The surface covered by this nanobody, on a tautomerase family protein from Erwiniaceae, was made mostly of loops. It took in the target's N-terminus, an acidic stretch at the end of a helix, an arginine-bearing loop and the C-terminal tail.

Target: MPFSRIALPVGTTSDFRTSLSEILHLTLVDFFDVPPDDCFQLLDEYAPEQRVFPRHYLGGPRSEGFIWFHITAGRPRSVEQKQQFYHHLAHRLSSELAVRPEDVMVTLSFTQPEDWSFACGNAFHWPAENTL

Starting binder: QLQLQESGPGLVKPSETLSLTCTVSGGPLLAIGYANGWIRQPPGKGLEWIGHINHVRETAYNPSLENRVTISVDTSKNQFSLKLSSVTAADTAVYYCARLRFVDDLNLIIVYRGQGTLVTVSS

All structures and binding effects here were computed, and none was measured. Each mutant was made from the best design so far, the incumbent, and compared with it. Numbering runs sequentially along each chain, not by an antibody scheme, and all substitutions were in the binder.

## Mutant 1: N107→G

N107, in CDR3, rested against target W126. Replacing it with glycine lowered predicted affinity, and no reliable bound arrangement emerged. Glycine removes the side chain and frees the backbone, which may have loosened the loop.

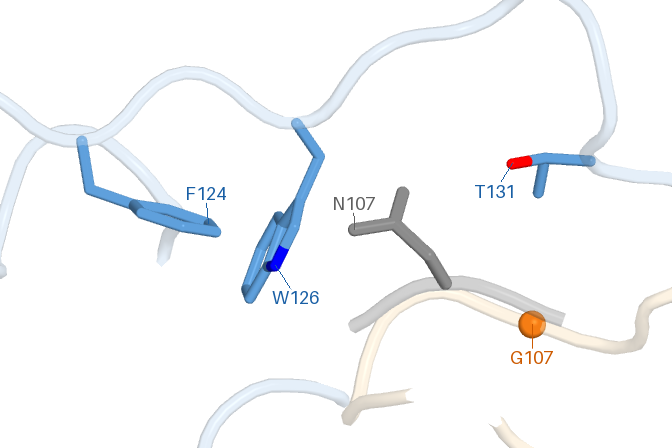
N107→G near target F124, W126 and T131, with the old side chain gray, the new residue orange and target residues blue. Dashes in these pictures mark polar contacts in a single prediction; the text counts only contacts that most of the models share.

## Mutant 2: L108→R

L108, in CDR3, lay against target L132, and their backbones shared a hydrogen bond. The verdict on L108→R was greatly improved predicted binding, and it became the incumbent. Arginine lay against target W126 instead, while binder I110 lost its backbone hydrogen bond to target N130. These contacts did not explain so large a gain.

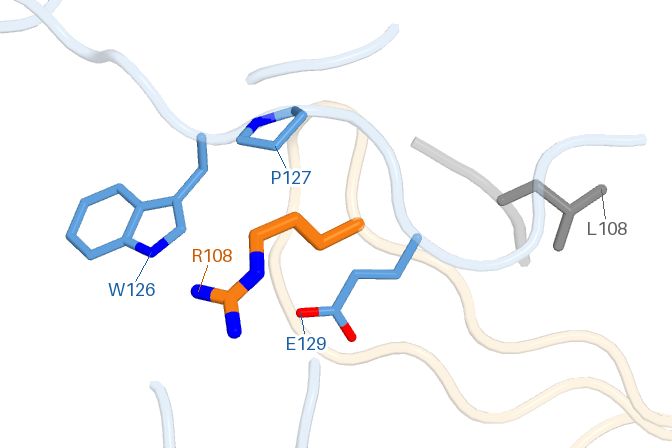
L108→R near target W126, P127 and E129, with the old binder laid onto the new pose.

## Mutant 3: D105→I

D105, in CDR3, touched target M1 and P2, hydrogen-bonded to target G74 and R75, and formed a salt bridge with target R77. D105→I brought a large loss of predicted affinity, leaving no trustworthy pose. Isoleucine offers neither charge nor side-chain hydrogen bonds, so it probably dismantled a polar anchor.

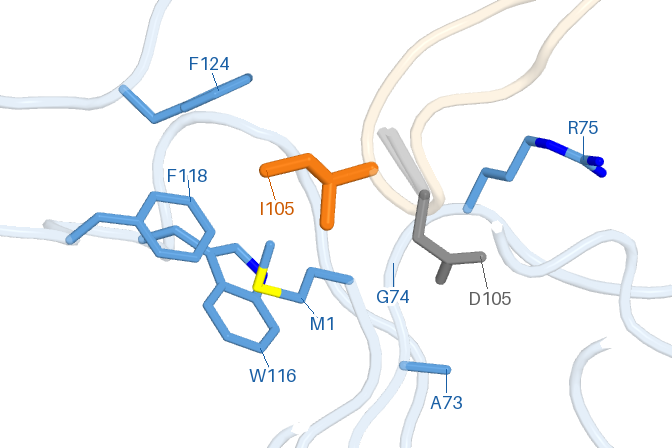
D105→I among target M1, G74 and R75.

## Mutant 4: F102→M

F102, in CDR3, leaned on target D33 and R75. Upon F102→M, the complex was predicted to form less readily. Methionine touched target D33 and P35, but a flexible chain may have covered this patch less well than a flat, rigid ring.

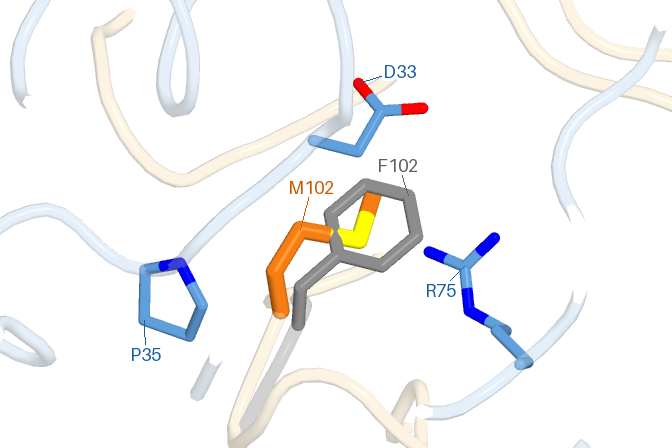
F102→M beside target D33, P35 and R75.

## Mutant 5: G33→M/A60→L

Binder G33, in CDR1, grazed target P36, and binder A60, in CDR2, grazed target Q81. With methionine and leucine introduced there, binding was expected to weaken sharply. The binder could not be placed with confidence. Added bulk may have crowded the interface, though neither substitution was tested alone.

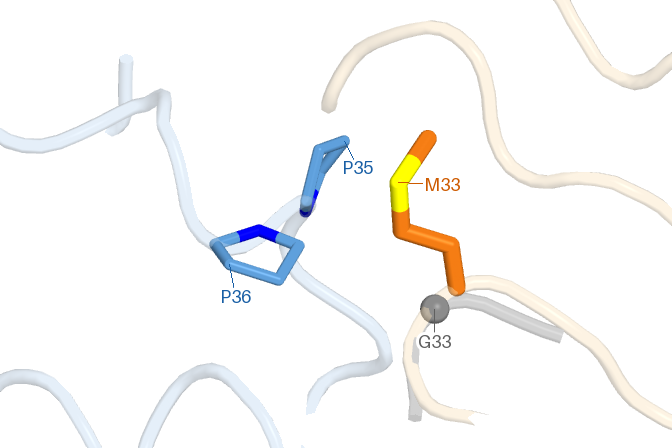
G33→M beside target P35 and P36.

## Mutant 6: D104→S

D104, in CDR3, hydrogen-bonded through its backbone to target R75. Serine here reduced predicted affinity. It only brushed target P35, D38, F124 and W126, although binder R108 and I110 gained backbone bonds to target L132 and N130. The loop may have settled differently, at the cost of the bond from position 104.

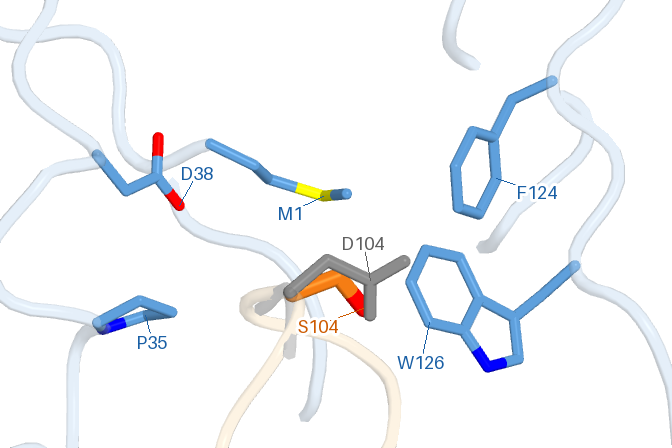
D104→S near target P35, D38, F124 and W126.

## Mutant 7: G33→R/L106→I

Binder G33 scarcely reached target P36, whereas L106, in CDR3, sat in a pocket of target M1, G74, P113, W116, F118 and F124. The result of G33→R/L106→I was far poorer predicted binding. Arginine met target P36 and formed a salt bridge with target D37, but isoleucine lost the pocket's aromatic residues, and binder D105 lost a backbone bond to target R75. Poorer pocket filling was a plausible cause, though the arginine could have contributed.

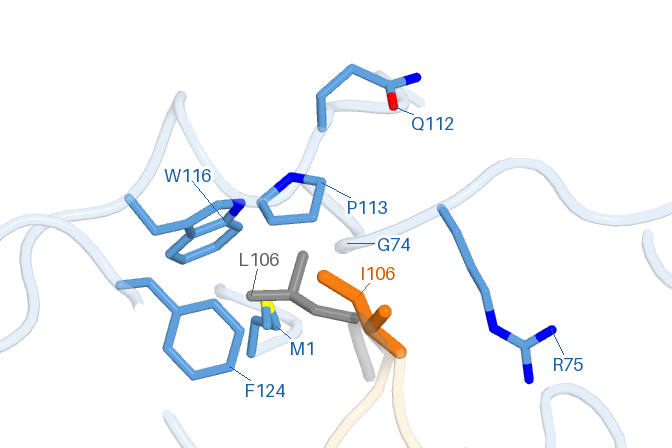
L106→I among target M1, G74, P113, W116 and F124.

## Mutant 8: D104→L

Leucine replaced binder D104, whose backbone bonded to target R75. This mutant showed a steep drop in predicted affinity and gave no dependable pose. A larger, nonpolar side chain may have disturbed the loop next to binder D105.

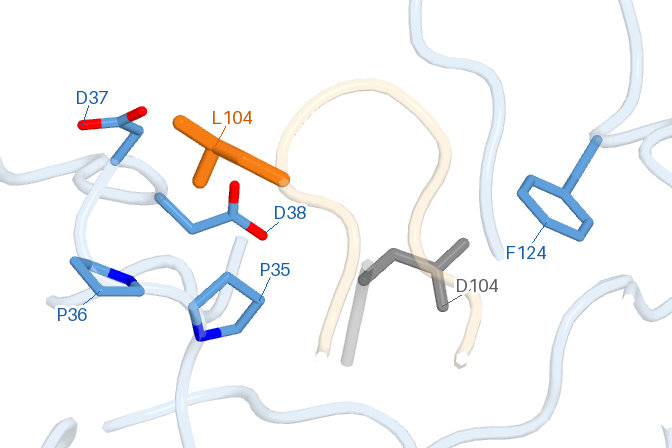
D104→L near target P35, D38 and F124, with the mutant laid onto the earlier design's pose.

## Mutant 9: R108→E

Binder R108 lay against target W126. Upon the charge reversal R108→E, the complex was predicted to form far less readily, and its geometry was uncertain. A negative charge was perhaps poorly tolerated beside the target's tail, which carries acidic groups of its own.

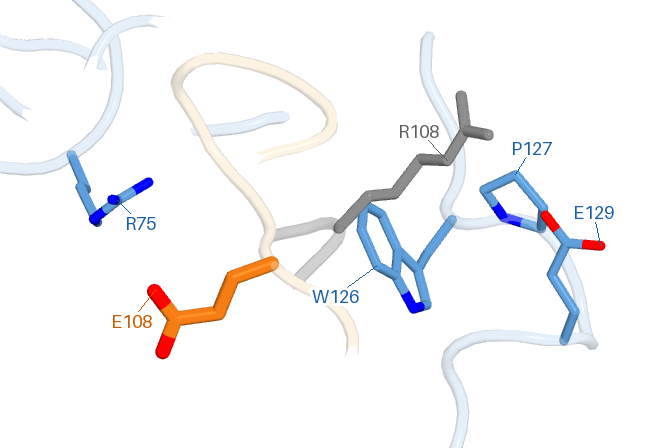
R108→E near target R75, W126 and E129.

## Mutant 10: D104→N/L106→W

Binder D104 still bonded to target R75, and binder L106 occupied the aromatic-lined pocket. With asparagine and tryptophan in their places, binding was expected to improve, and this mutant became the incumbent.

Tryptophan contacted target M1, G74, R75, Q112, P113, W116 and F124 and hydrogen-bonded to the backbone of target T111. Asparagine made only glancing contacts, while binder D105 gained a salt bridge with target R75 and binder V103 reached target W126. A large ring bearing a hydrogen-bond donor plausibly suited the pocket, but the credit belonged to the pair.

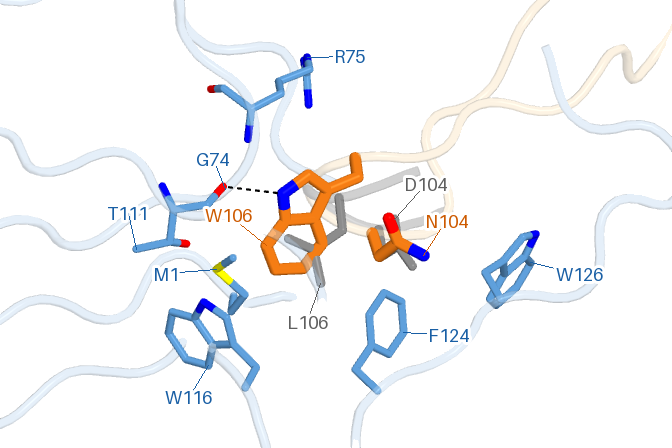
D104→N/L106→W among target M1, R75, T111, W116 and F124.

## Mutant 11: F102→V/N104→L

Binder F102 covered target D33 and P35, while binder N104 skimmed target P35, D38, R75, F124 and W126. Together, F102→V and N104→L greatly lowered predicted affinity. Leucine settled against target F124 and W126, but valine hardly reached the ring's former partners. Either could have hurt, given the earlier single substitutions at these positions.

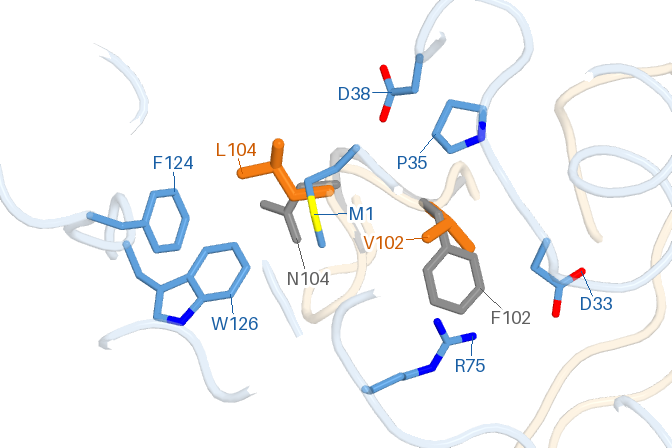
F102→V/N104→L near target D33, P35, F124 and W126.

## Mutant 12: R108→V

In this incumbent, R108 touched target L132 and bonded to its backbone, but also sat near the like charge of target R75. The verdict on R108→V was essentially unaffected predicted binding, so arginine stayed. Valine kept both interactions with target L132, suggesting that a positive charge was unnecessary in this design.

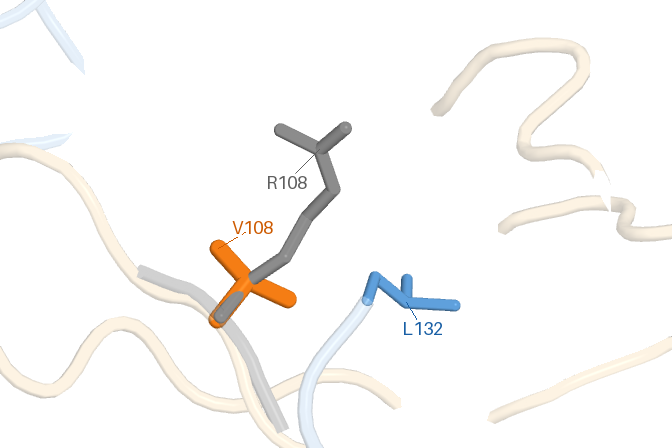
R108→V beside target L132.

## Mutant 13: A35→Q

Binder A35, in CDR1, made no lasting contact with the target. A35→Q gave a gain in predicted affinity and was carried forward. Glutamine reached target D33, as did new packing from binder H52. Binder L47 gained contact with the target's tail, while binder L100 and I109 lost contacts there. The longer polar side chain probably filled space beside the aspartate.

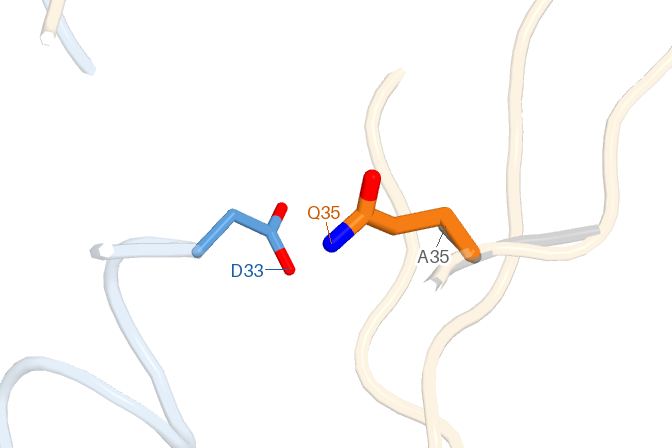
A35→Q beside target D33.

## Mutant 14: N107→F

Binder N107 touched target W126 and T131. Upon N107→F, the complex was predicted to form about as readily, and the incumbent stood. Phenylalanine kept both partners and added target P113, while binder N104 lost contact with target F124. Considering the glycine result too, having a side chain here seemed to matter more than its kind.

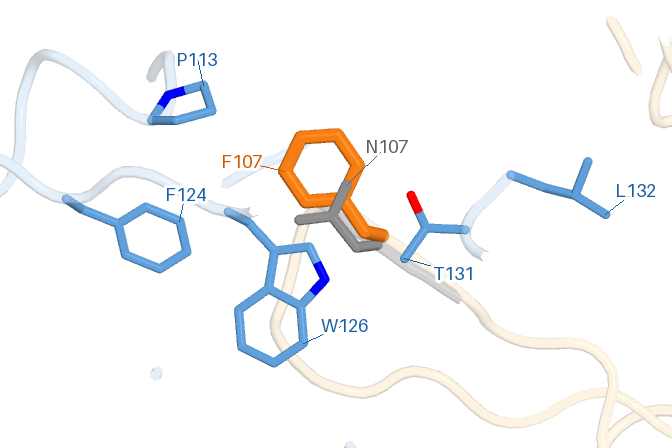
N107→F near target P113, W126 and T131.

## Mutant 15: T59→Y/F102→L

T59, in CDR2, lightly touched target E80 and Q81, and binder F102 lay across target D33, P35 and R75. With T59→Y/F102→L introduced, binding was expected to weaken. Tyrosine rested on target E80, but leucine only skimmed the ring's patch, and binder Q35 lost contact with target D33. Removing the ring was a likely cause, though it was not isolated.

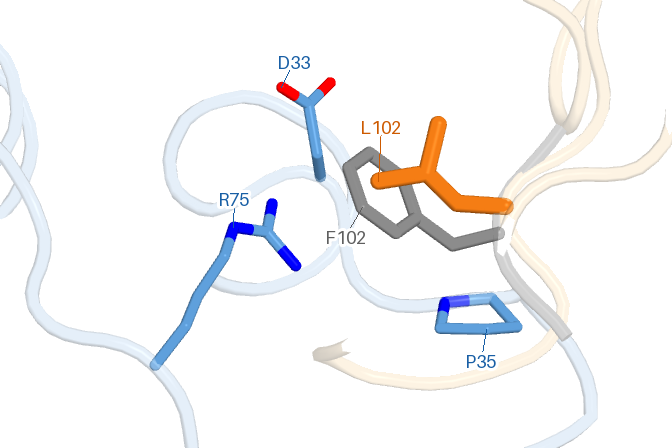
F102→L beside target D33, P35 and R75.

## Mutant 16: L100→V

L100, in CDR3, made marginal contact with target L132. Shortening it to valine left predicted affinity about unchanged, and leucine was retained. Valine touched the same residue just as faintly, so this contact probably contributed little.

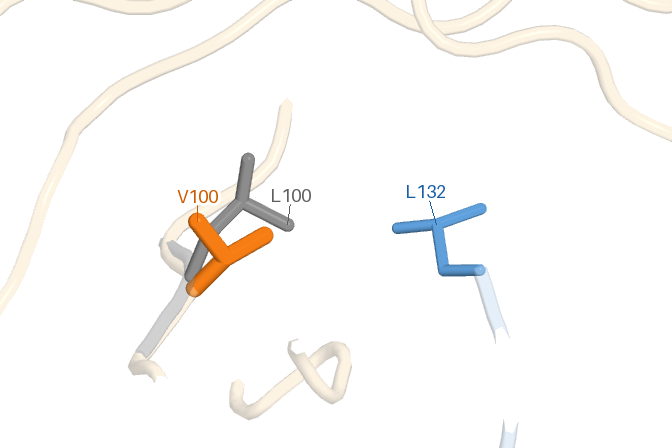
L100→V near target L132.

## Mutant 17: F102→D

Aspartate replaced binder F102, which spanned target D33, P35 and R75. The result was poorer predicted binding. The new side chain touched target P35 and formed a salt bridge with target R75, but binder D105 lost its own bridge to that arginine. The binder apparently traded one ion pair for another while giving up the ring.

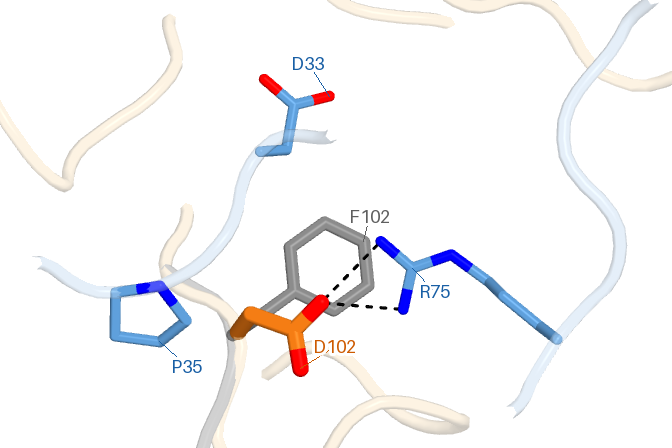
F102→D beside target D33, P35 and R75.

## The best design and what the target wants

The best design was mutant 13, which carried A35→Q/D104→N/L106→W/L108→R. It was predicted to bind far better than the start, with a confidently modelled interface.

Final binder: QLQLQESGPGLVKPSETLSLTCTVSGGPLLAIGYQNGWIRQPPGKGLEWIGHINHVRETAYNPSLENRVTISVDTSKNQFSLKLSSVTAADTAVYYCARLRFVNDWNRIIVYRGQGTLVTVSS

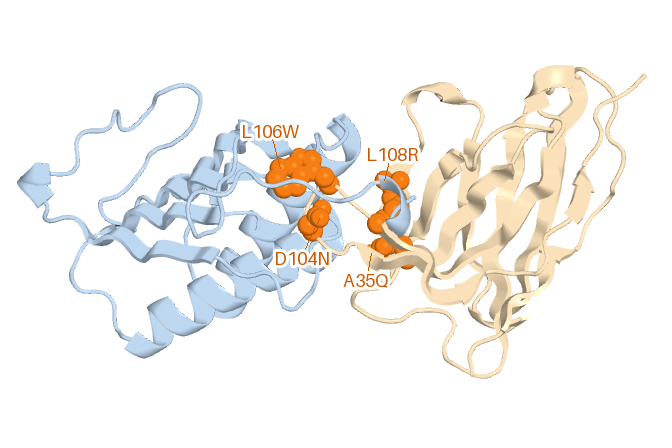
The whole final complex, with the target pale blue, the binder pale orange and side chains that differ from the start as orange spheres.

The predictions favored a CDR3 with aspartate at 105 to engage target G74, R75 and R77, and phenylalanine at 102 to cover target D33 and P35. They also favored tryptophan at 106 in the aromatic-lined pocket, tested only alongside asparagine at 104. Arginine and valine served about equally at binder position 108, and glutamine at 35 added contact with target D33. Binder H52, N54, H55 and V56 held the acidic stretch, while framework I39, L47 and W49 met target L132, though none of these was varied.

The predictions disfavored replacing binder D105 or F102, and placing serine or leucine at 104, glycine at 107 or glutamate at 108. Large residues at binder position 33 appeared only in double mutants, both predicted to bind far worse.